The target is the tail assembly protein of a Delepquintavirus, possibly a single domain of it: MTKLHVRHGLAVGYCVSGLRGWFKMRNLDFRDFARNGIDYEEKLEHLNDALVLPMVEEAKKEQEQQSGQ

The starting binder is a nanobody, numbered sequentially rather than by an antibody scheme: DVQLVESGGGSVQAGGSLRLSCAASGKTLSTSDVGWFRQAPGKEREGVAAGSWEIDVKYYADSVKGRFTVSLDNAENTVYLQMNSLKPEDTALYYCAAPGDYGNNGSNLPSYAYWGQGTQVTVSS

Backbone model:
Amino acid sequence: MTKLHVRHGLAVGYCVSGLRGWFKMRNLDFRDFARNGIDYEEKLEHLNDALVLPMVEEAKKEQEQQSGQ
Amino acid sequence: DVQLVESGGGSVQAGGSLRLSCAASGKTLSTSDVGWFRQAPGKEREGVAAGSWEIDVKYYADSVKGRFTVSLDNAENTVYLQMNSLKPEDTALYYCAAPGDYGNNGSNLPSYAYWGQGTQVTVSS
Repeated sequence: MTKLHVRHGLAVGYCVSGLRGWFKMRNLDFRDFARNGIDYEEKLEHLNDALVLPMVEEAKKEQEQQSGQ
Repeated sequence: DVQLVESGGGSVQAGGSLRLSCAASGKTLSTSDVGWFRQAPGKEREGVAAGSWEIDVKYYADSVKGRFTVSLDNAENTVYLQMNSLKPEDTALYYCAAPGDYGNNGSNLPSYAYWGQGTQVTVSS
């Protein structure tokens, strides 16, 4: 499971306003995304939009950095 | 029309501090977002920090975490980058950037559209 947050878009050079537009065009709830994040595999992967992939890489790096069990 | 003007750059010794300003006209920053980028000679431009005050989200590159802070002065429509504990490797031309209109044109890359001219930061050892 790869949970994307707004910060992952910011890390790869995307902006909040751009992400909001991207979500709006796809009828995805940006407010919920900004508040709670979004599951890539469940909600985004089937869209086949390569623009999301840099965010996925960033989220995976973040997960690897977390000290957890 | 949107215009961004950076200021506050200069020369400082390592360990010092500087505060950069990004003043905007034609866009209200409290309901938008701002990114800070930098480019050193011979290197690619890199993202340093970003913020959206509308949704209370901030990002900092690993190289500046704990040293740099973004903030907003709503009355002056100006975003600041506070840079503390500066290092020679922070030497670069610093830019602020703001988004364009990505509304129903949303197949475009969600990147910043407006950029300032940049302000030079030089940190000597």

The site is mostly helical, with a loop at target G13, Y14 and C15. The binder's CDR1 meets target C15 to S17, its CDR2 covers a hydrophobic patch around V6, L10, V16 and F30 and forms a salt bridge with R20, and its CDR3 lies across Y14, C15 and G18. All structures here are computed, and every verdict on binding is a prediction drawn from a modelled interface.

Does Y59W/P110A weaken the interaction with the target? No, predicted binding is essentially unaffected, so the starting design remains the current lead. In CDR2, tryptophan covers target L10 and A11 as tyrosine does. In CDR3, A110 only grazes target Y14, giving up proline's packing and its backbone hydrogen bond to C15. New contacts from binder V57 and L109 may compensate.

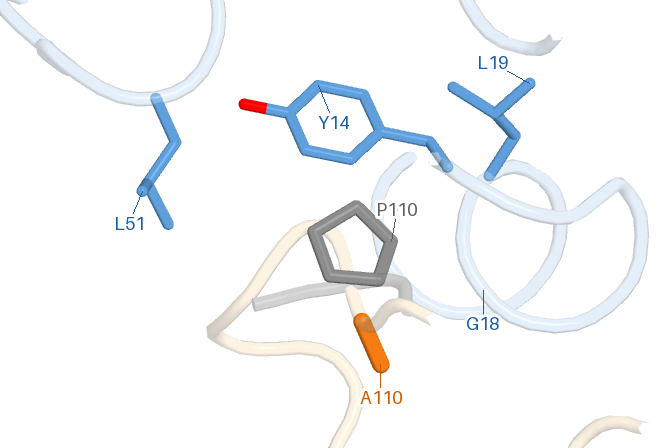
P110A beside target Y14, G18, L19 and L51, with the old side chain gray, the new one orange and the target's residues blue. These views use one predicted model apiece and draw its polar contacts as dashes; some don't hold up in repeat predictions, and the text doesn't count them.

Does P99L/L109I favour or disfavour binding? It is predicted to disfavour it, and the mutant is dropped. In the lead's CDR3, P99 rests on target C15 and S17, and L109 on Y14 and L51. The mutant cannot be placed reliably, so no new contacts explain the result. Losing proline's rigidity may unsettle the loop.

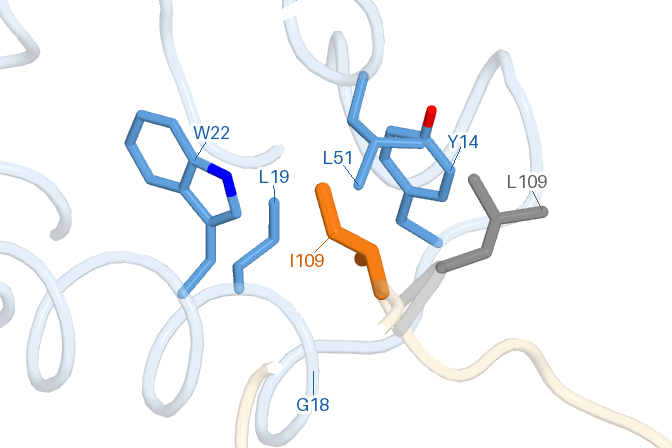
L109I with target Y14, G18, L19, W22 and L51.

How does S52D/V57L/G106N stack up against the current lead? It is roughly level in predicted binding, and the lead stays. The binder shifts: D52 leaves target V16 for a salt bridge with R20, L57 moves from target V6 to F30 and R31, and N106 finds no lasting partner. These gains appear to offset lost packing on target L10, C15 and V16.

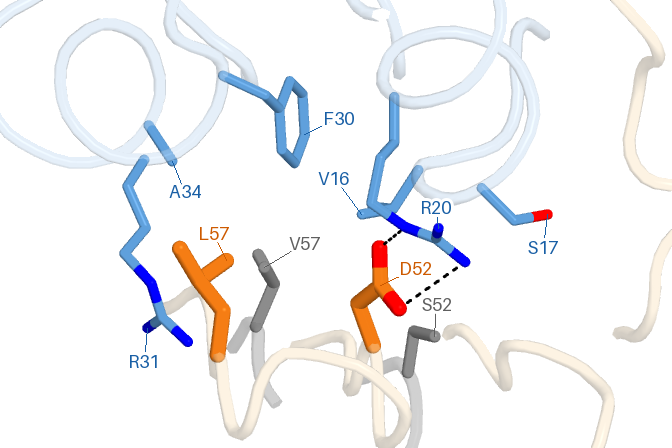
V57L and S52D near target V16, R20, F30 and R31, with the old binder laid onto the new pose.

Is D33L/S107Y/S111T an improvement or a regression? It is a large predicted regression, with no dependable pose, and is discarded. Both CDR3 serines are peripheral in the lead, whereas D33 in CDR1 hydrogen-bonds to the backbone of target V16 and S17. A leucine side chain cannot do that, making it the likeliest cause, though it is not tested alone.

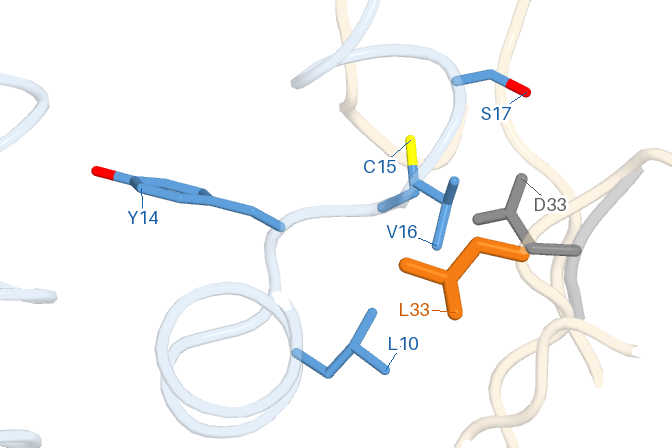
D33L near target C15, V16 and S17, with the mutant laid onto the earlier design's pose.

Does S52N/Y59W/L109T weaken the interaction? No, the modelled interaction tightens, and this mutant becomes the current lead. N52 keeps serine's contact with target V16, and W59 offers a broader ring to L10 and A11. T109 withdraws from target Y14 and scarcely reaches L51, while binder P110 gains target L19. These modest changes do not show which substitution helps.

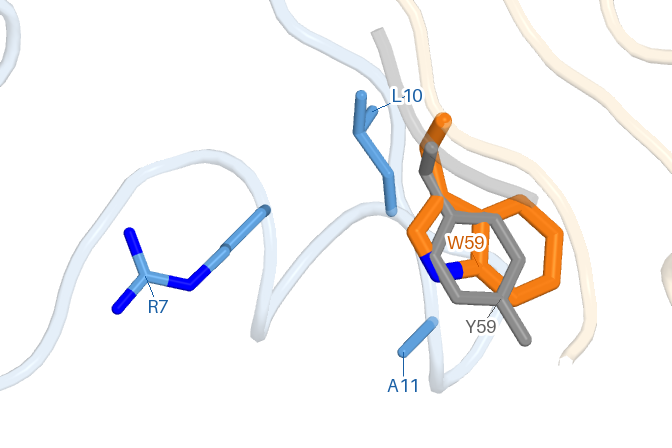
Y59W against target R7, L10 and A11.

Does I55Y/W59V help or hinder binding? The model says it hinders, so the lead is unchanged. Y55 leaves target V16 for R20, and binder E54 loses its salt bridge to that arginine. V59 touches target V6, R7 and L10 but gives up A11. Binder D62 also comes close to target E62, a pairing of like charges that may add to the cost.

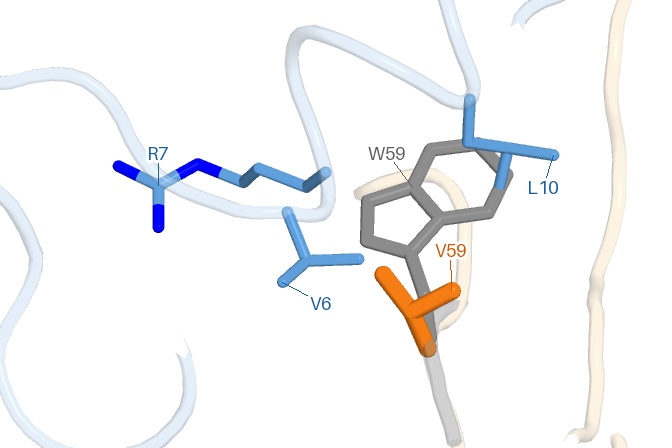
W59V with target V6, R7 and L10, the old binder laid onto the new pose.

Where does N108S/P110A stand against the current lead? It comes out ahead in predicted binding and takes over. S108 packs on target M25, which asparagine only brushes. This time A110 keeps proline's contacts with target Y14, G18 and L19 and the backbone bond to C15. Binder N104 and S107 gain backbone hydrogen bonds to target K24 and G21, respectively, suggesting that smaller residues let CDR3 settle closer to the helix.

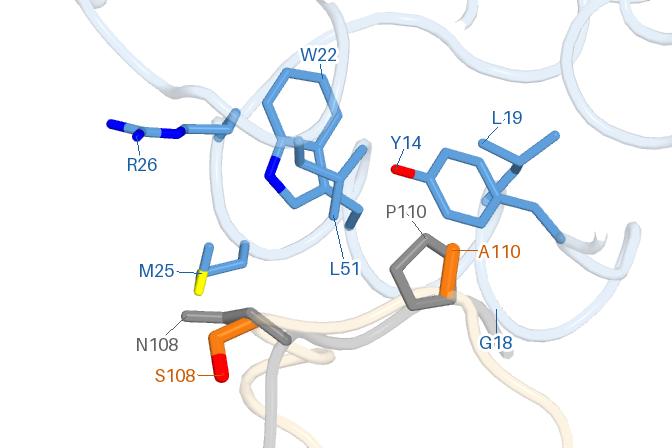
P110A and N108S with target Y14, G18, L19, W22 and M25.

Is S107P/S111K a step forward or back? It is a predicted step back and is not kept. P107 touches target W22 and M25 but loses the backbone bond to G21, and proline has no amide hydrogen to donate. K111 reaches target Y14, yet binder N104 and S108 let go of K24 and M25. The new packing seems a poor exchange for the loop's earlier fit.

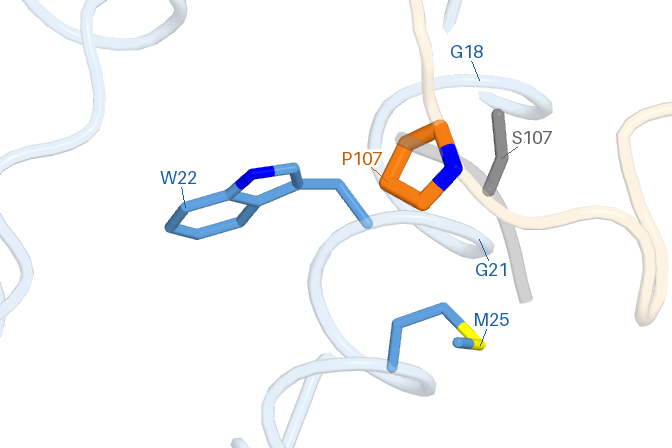
S107P beside target G18, G21, W22 and M25.

Does S32R/N52D weaken the interaction? Yes, the predicted weakening is large, and the lead holds. R32 in CDR1 loses serine's faint contact with target S17, while D52 stays on V16. The salt bridge from binder E54 to target R20 disappears, as does the bond from binder N104 to target K24. An earlier mutant tolerates D52, so arginine or the combination may be responsible.

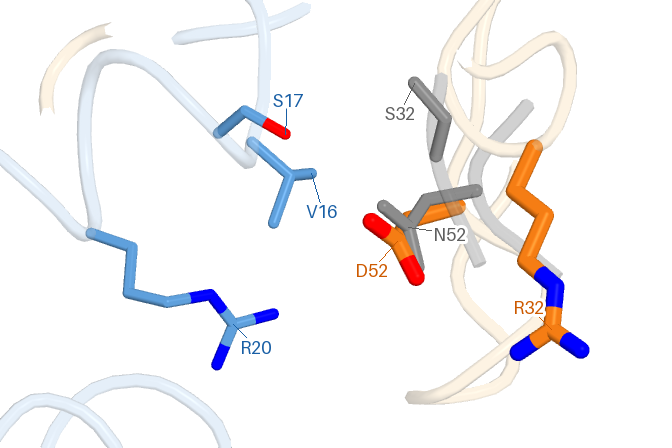
N52D and S32R near target V16, S17 and R20.

Does S32D/N104Q favour or disfavour binding? It favours binding in the model, and both substitutions enter the current lead. D32 turns a glancing contact with target S17 into a hydrogen bond, a natural role for a carboxylate. Q104 preserves the backbone bond to target K24, and binder Y112 gains target G13. The added hydrogen bond is a plausible, though unisolated, source of the gain.

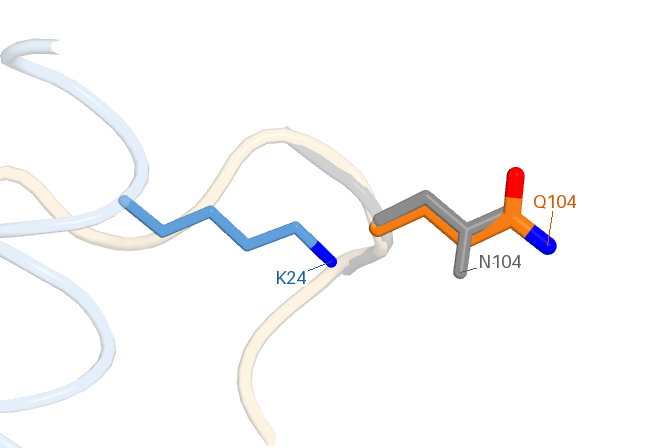
N104Q beside target K24.

How does P99I/Y102D compare with the current lead? It falls far behind in predicted binding and is set aside. In the lead, these CDR3 residues cover target C15, S17 and G18, but the mutant has no trustworthy pose. Replacing an aromatic ring with a charge probably strips away packing, and proline's constraint goes with it.

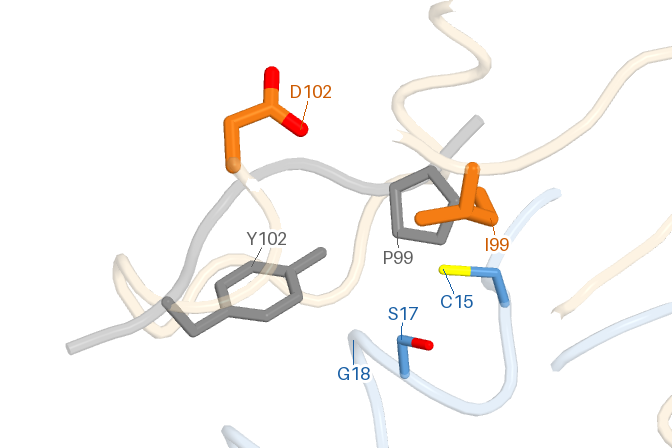
P99I and Y102D with target C15, S17 and G18.

Is I55F/S107V/S108I an improvement or a regression? It is a large predicted regression, so the lead stands. F55 adds target R20, R31 and A34 to isoleucine's V16 and F30, and I108 trades target M25 for Y14, L19, W22 and L51. However, V107 loses the backbone bond to target G21, and Q104 its bond to K24. Extra hydrophobic contact apparently cannot make up for a disturbed CDR3.

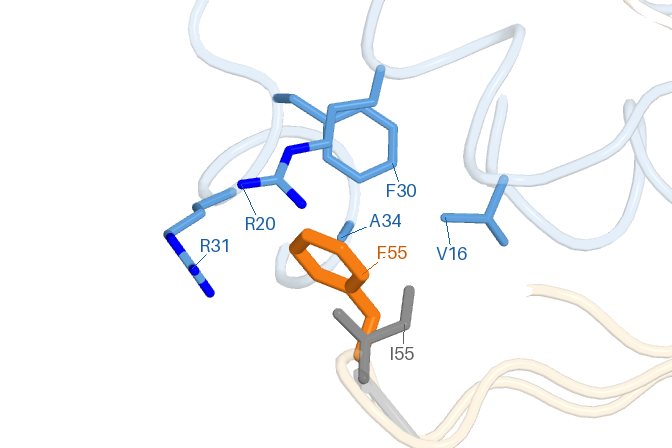
I55F among target V16, R20, F30, R31 and A34.

Does E54Y/S107Y loosen the binder's hold? Yes, predicted binding weakens, and neither substitution is kept. Uncharged Y54 cannot replace glutamate's salt bridge and hardly meets target R20. Y107 lies on target G21 and M25 without the backbone bond, while binder Q104 and S108 lose K24 and M25. Either change could account for the decline.

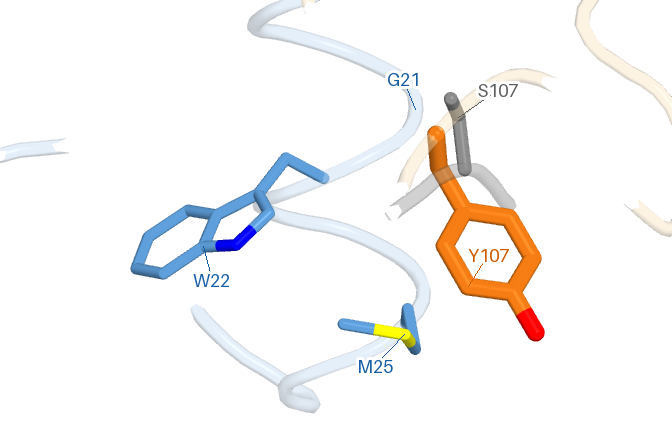
S107Y against target G21, W22 and M25.

Does N52G/I55V work for or against binding? The prediction is strongly against, leaving the lead in place. G52 has almost no contact with target V16, and V55 keeps V16 but exchanges F30 for A34. Shrinking both CDR2 residues may leave this patch underfilled, though the contact changes are small for so large a drop.

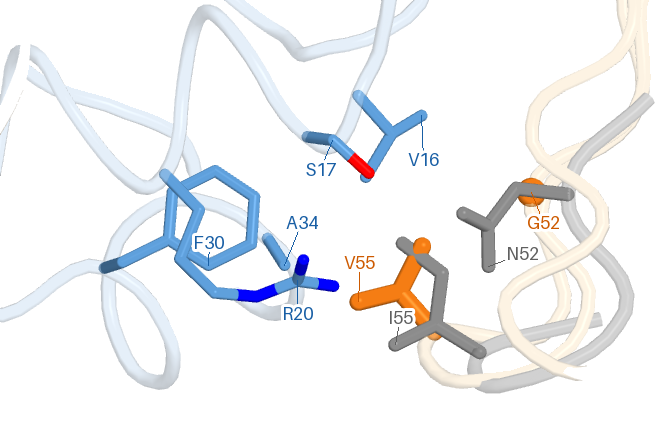
I55V and N52G near target V16, F30 and A34.

How does W59L/S108T stack up against the current lead? It trails far behind in the prediction and is dropped. Leucine removes the broad ring that covers target L10 and A11, and threonine adds a branch where serine meets target M25. With no convincing pose for the mutant, the contacts cannot say which matters.

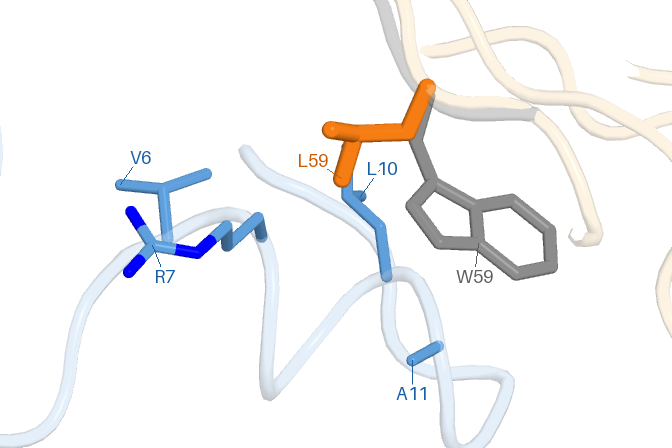
W59L near target V6, R7, L10 and A11, with the mutant laid onto the earlier design's pose.

Is N52S/W59Y/A110G a gain or a loss? It is a large predicted loss and is not adopted. S52 keeps target V16 and hydrogen-bonds to R20, and Y59 adds R7 to L10 and A11. G110 retains the backbone bond to target C15 but sheds the packing on Y14, G18 and L19. The bonds to target G21 and K24 also vanish, perhaps because glycine makes CDR3 too flexible.

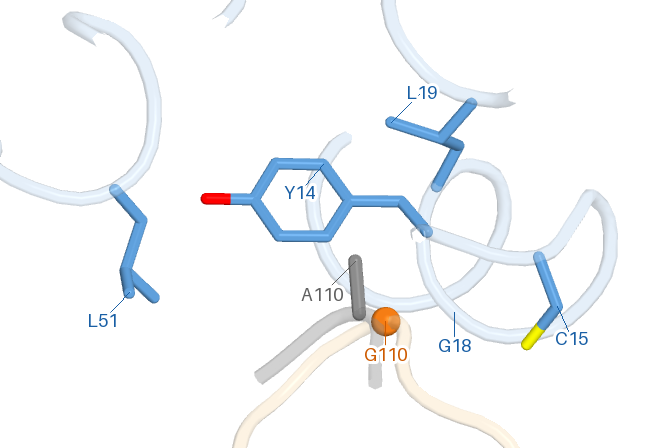
A110G with target Y14, C15, G18 and L19.

The best design overall carries S32D/S52N/Y59W/N104Q/N108S/L109T/P110A: DVQLVESGGGSVQAGGSLRLSCAASGKTLSTDDVGWFRQAPGKEREGVAAGNWEIDVKWYADSVKGRFTVSLDNAENTVYLQMNSLKPEDTALYYCAAPGDYGQNGSSTASYAYWGQGTQVTVSS

Its predicted binding is far better than the starting design's, and its modelled interface is moderately confident.

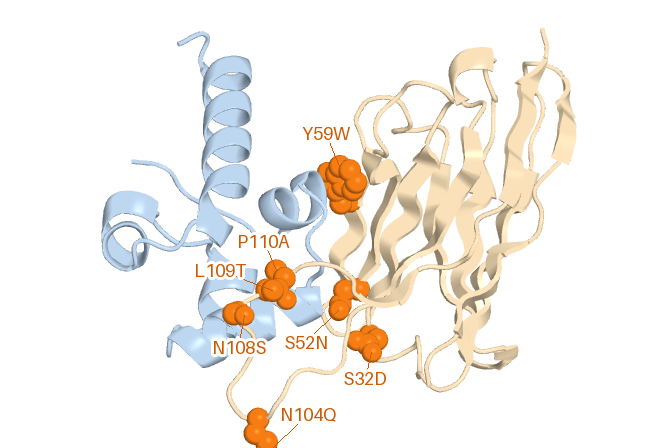
The whole final complex, with the target pale blue, the binder pale orange and the side chains that differ from the start as orange spheres.

Since every mutant combines substitutions, the preferences at single positions are inferences. The predictions favour short hydrogen-bond acceptors, binder D32 and D33, facing target V16 and S17, and an acidic E54 opposite target R20. On the hydrophobic patch, they favour binder N52 and a medium-sized I55 around target V16, and a broad aromatic at binder 59 over target L10 and A11. In CDR3, they favour keeping P99 and Y102 over target C15 to G18, with small residues at binder 107, 108 and 110 that let the loop lie close and form backbone bonds to target C15, G21 and K24. They argue against bulk or proline at binder 107, branching at 108, glycine at 52 or 110, and trading the polar anchors for more hydrophobic contact.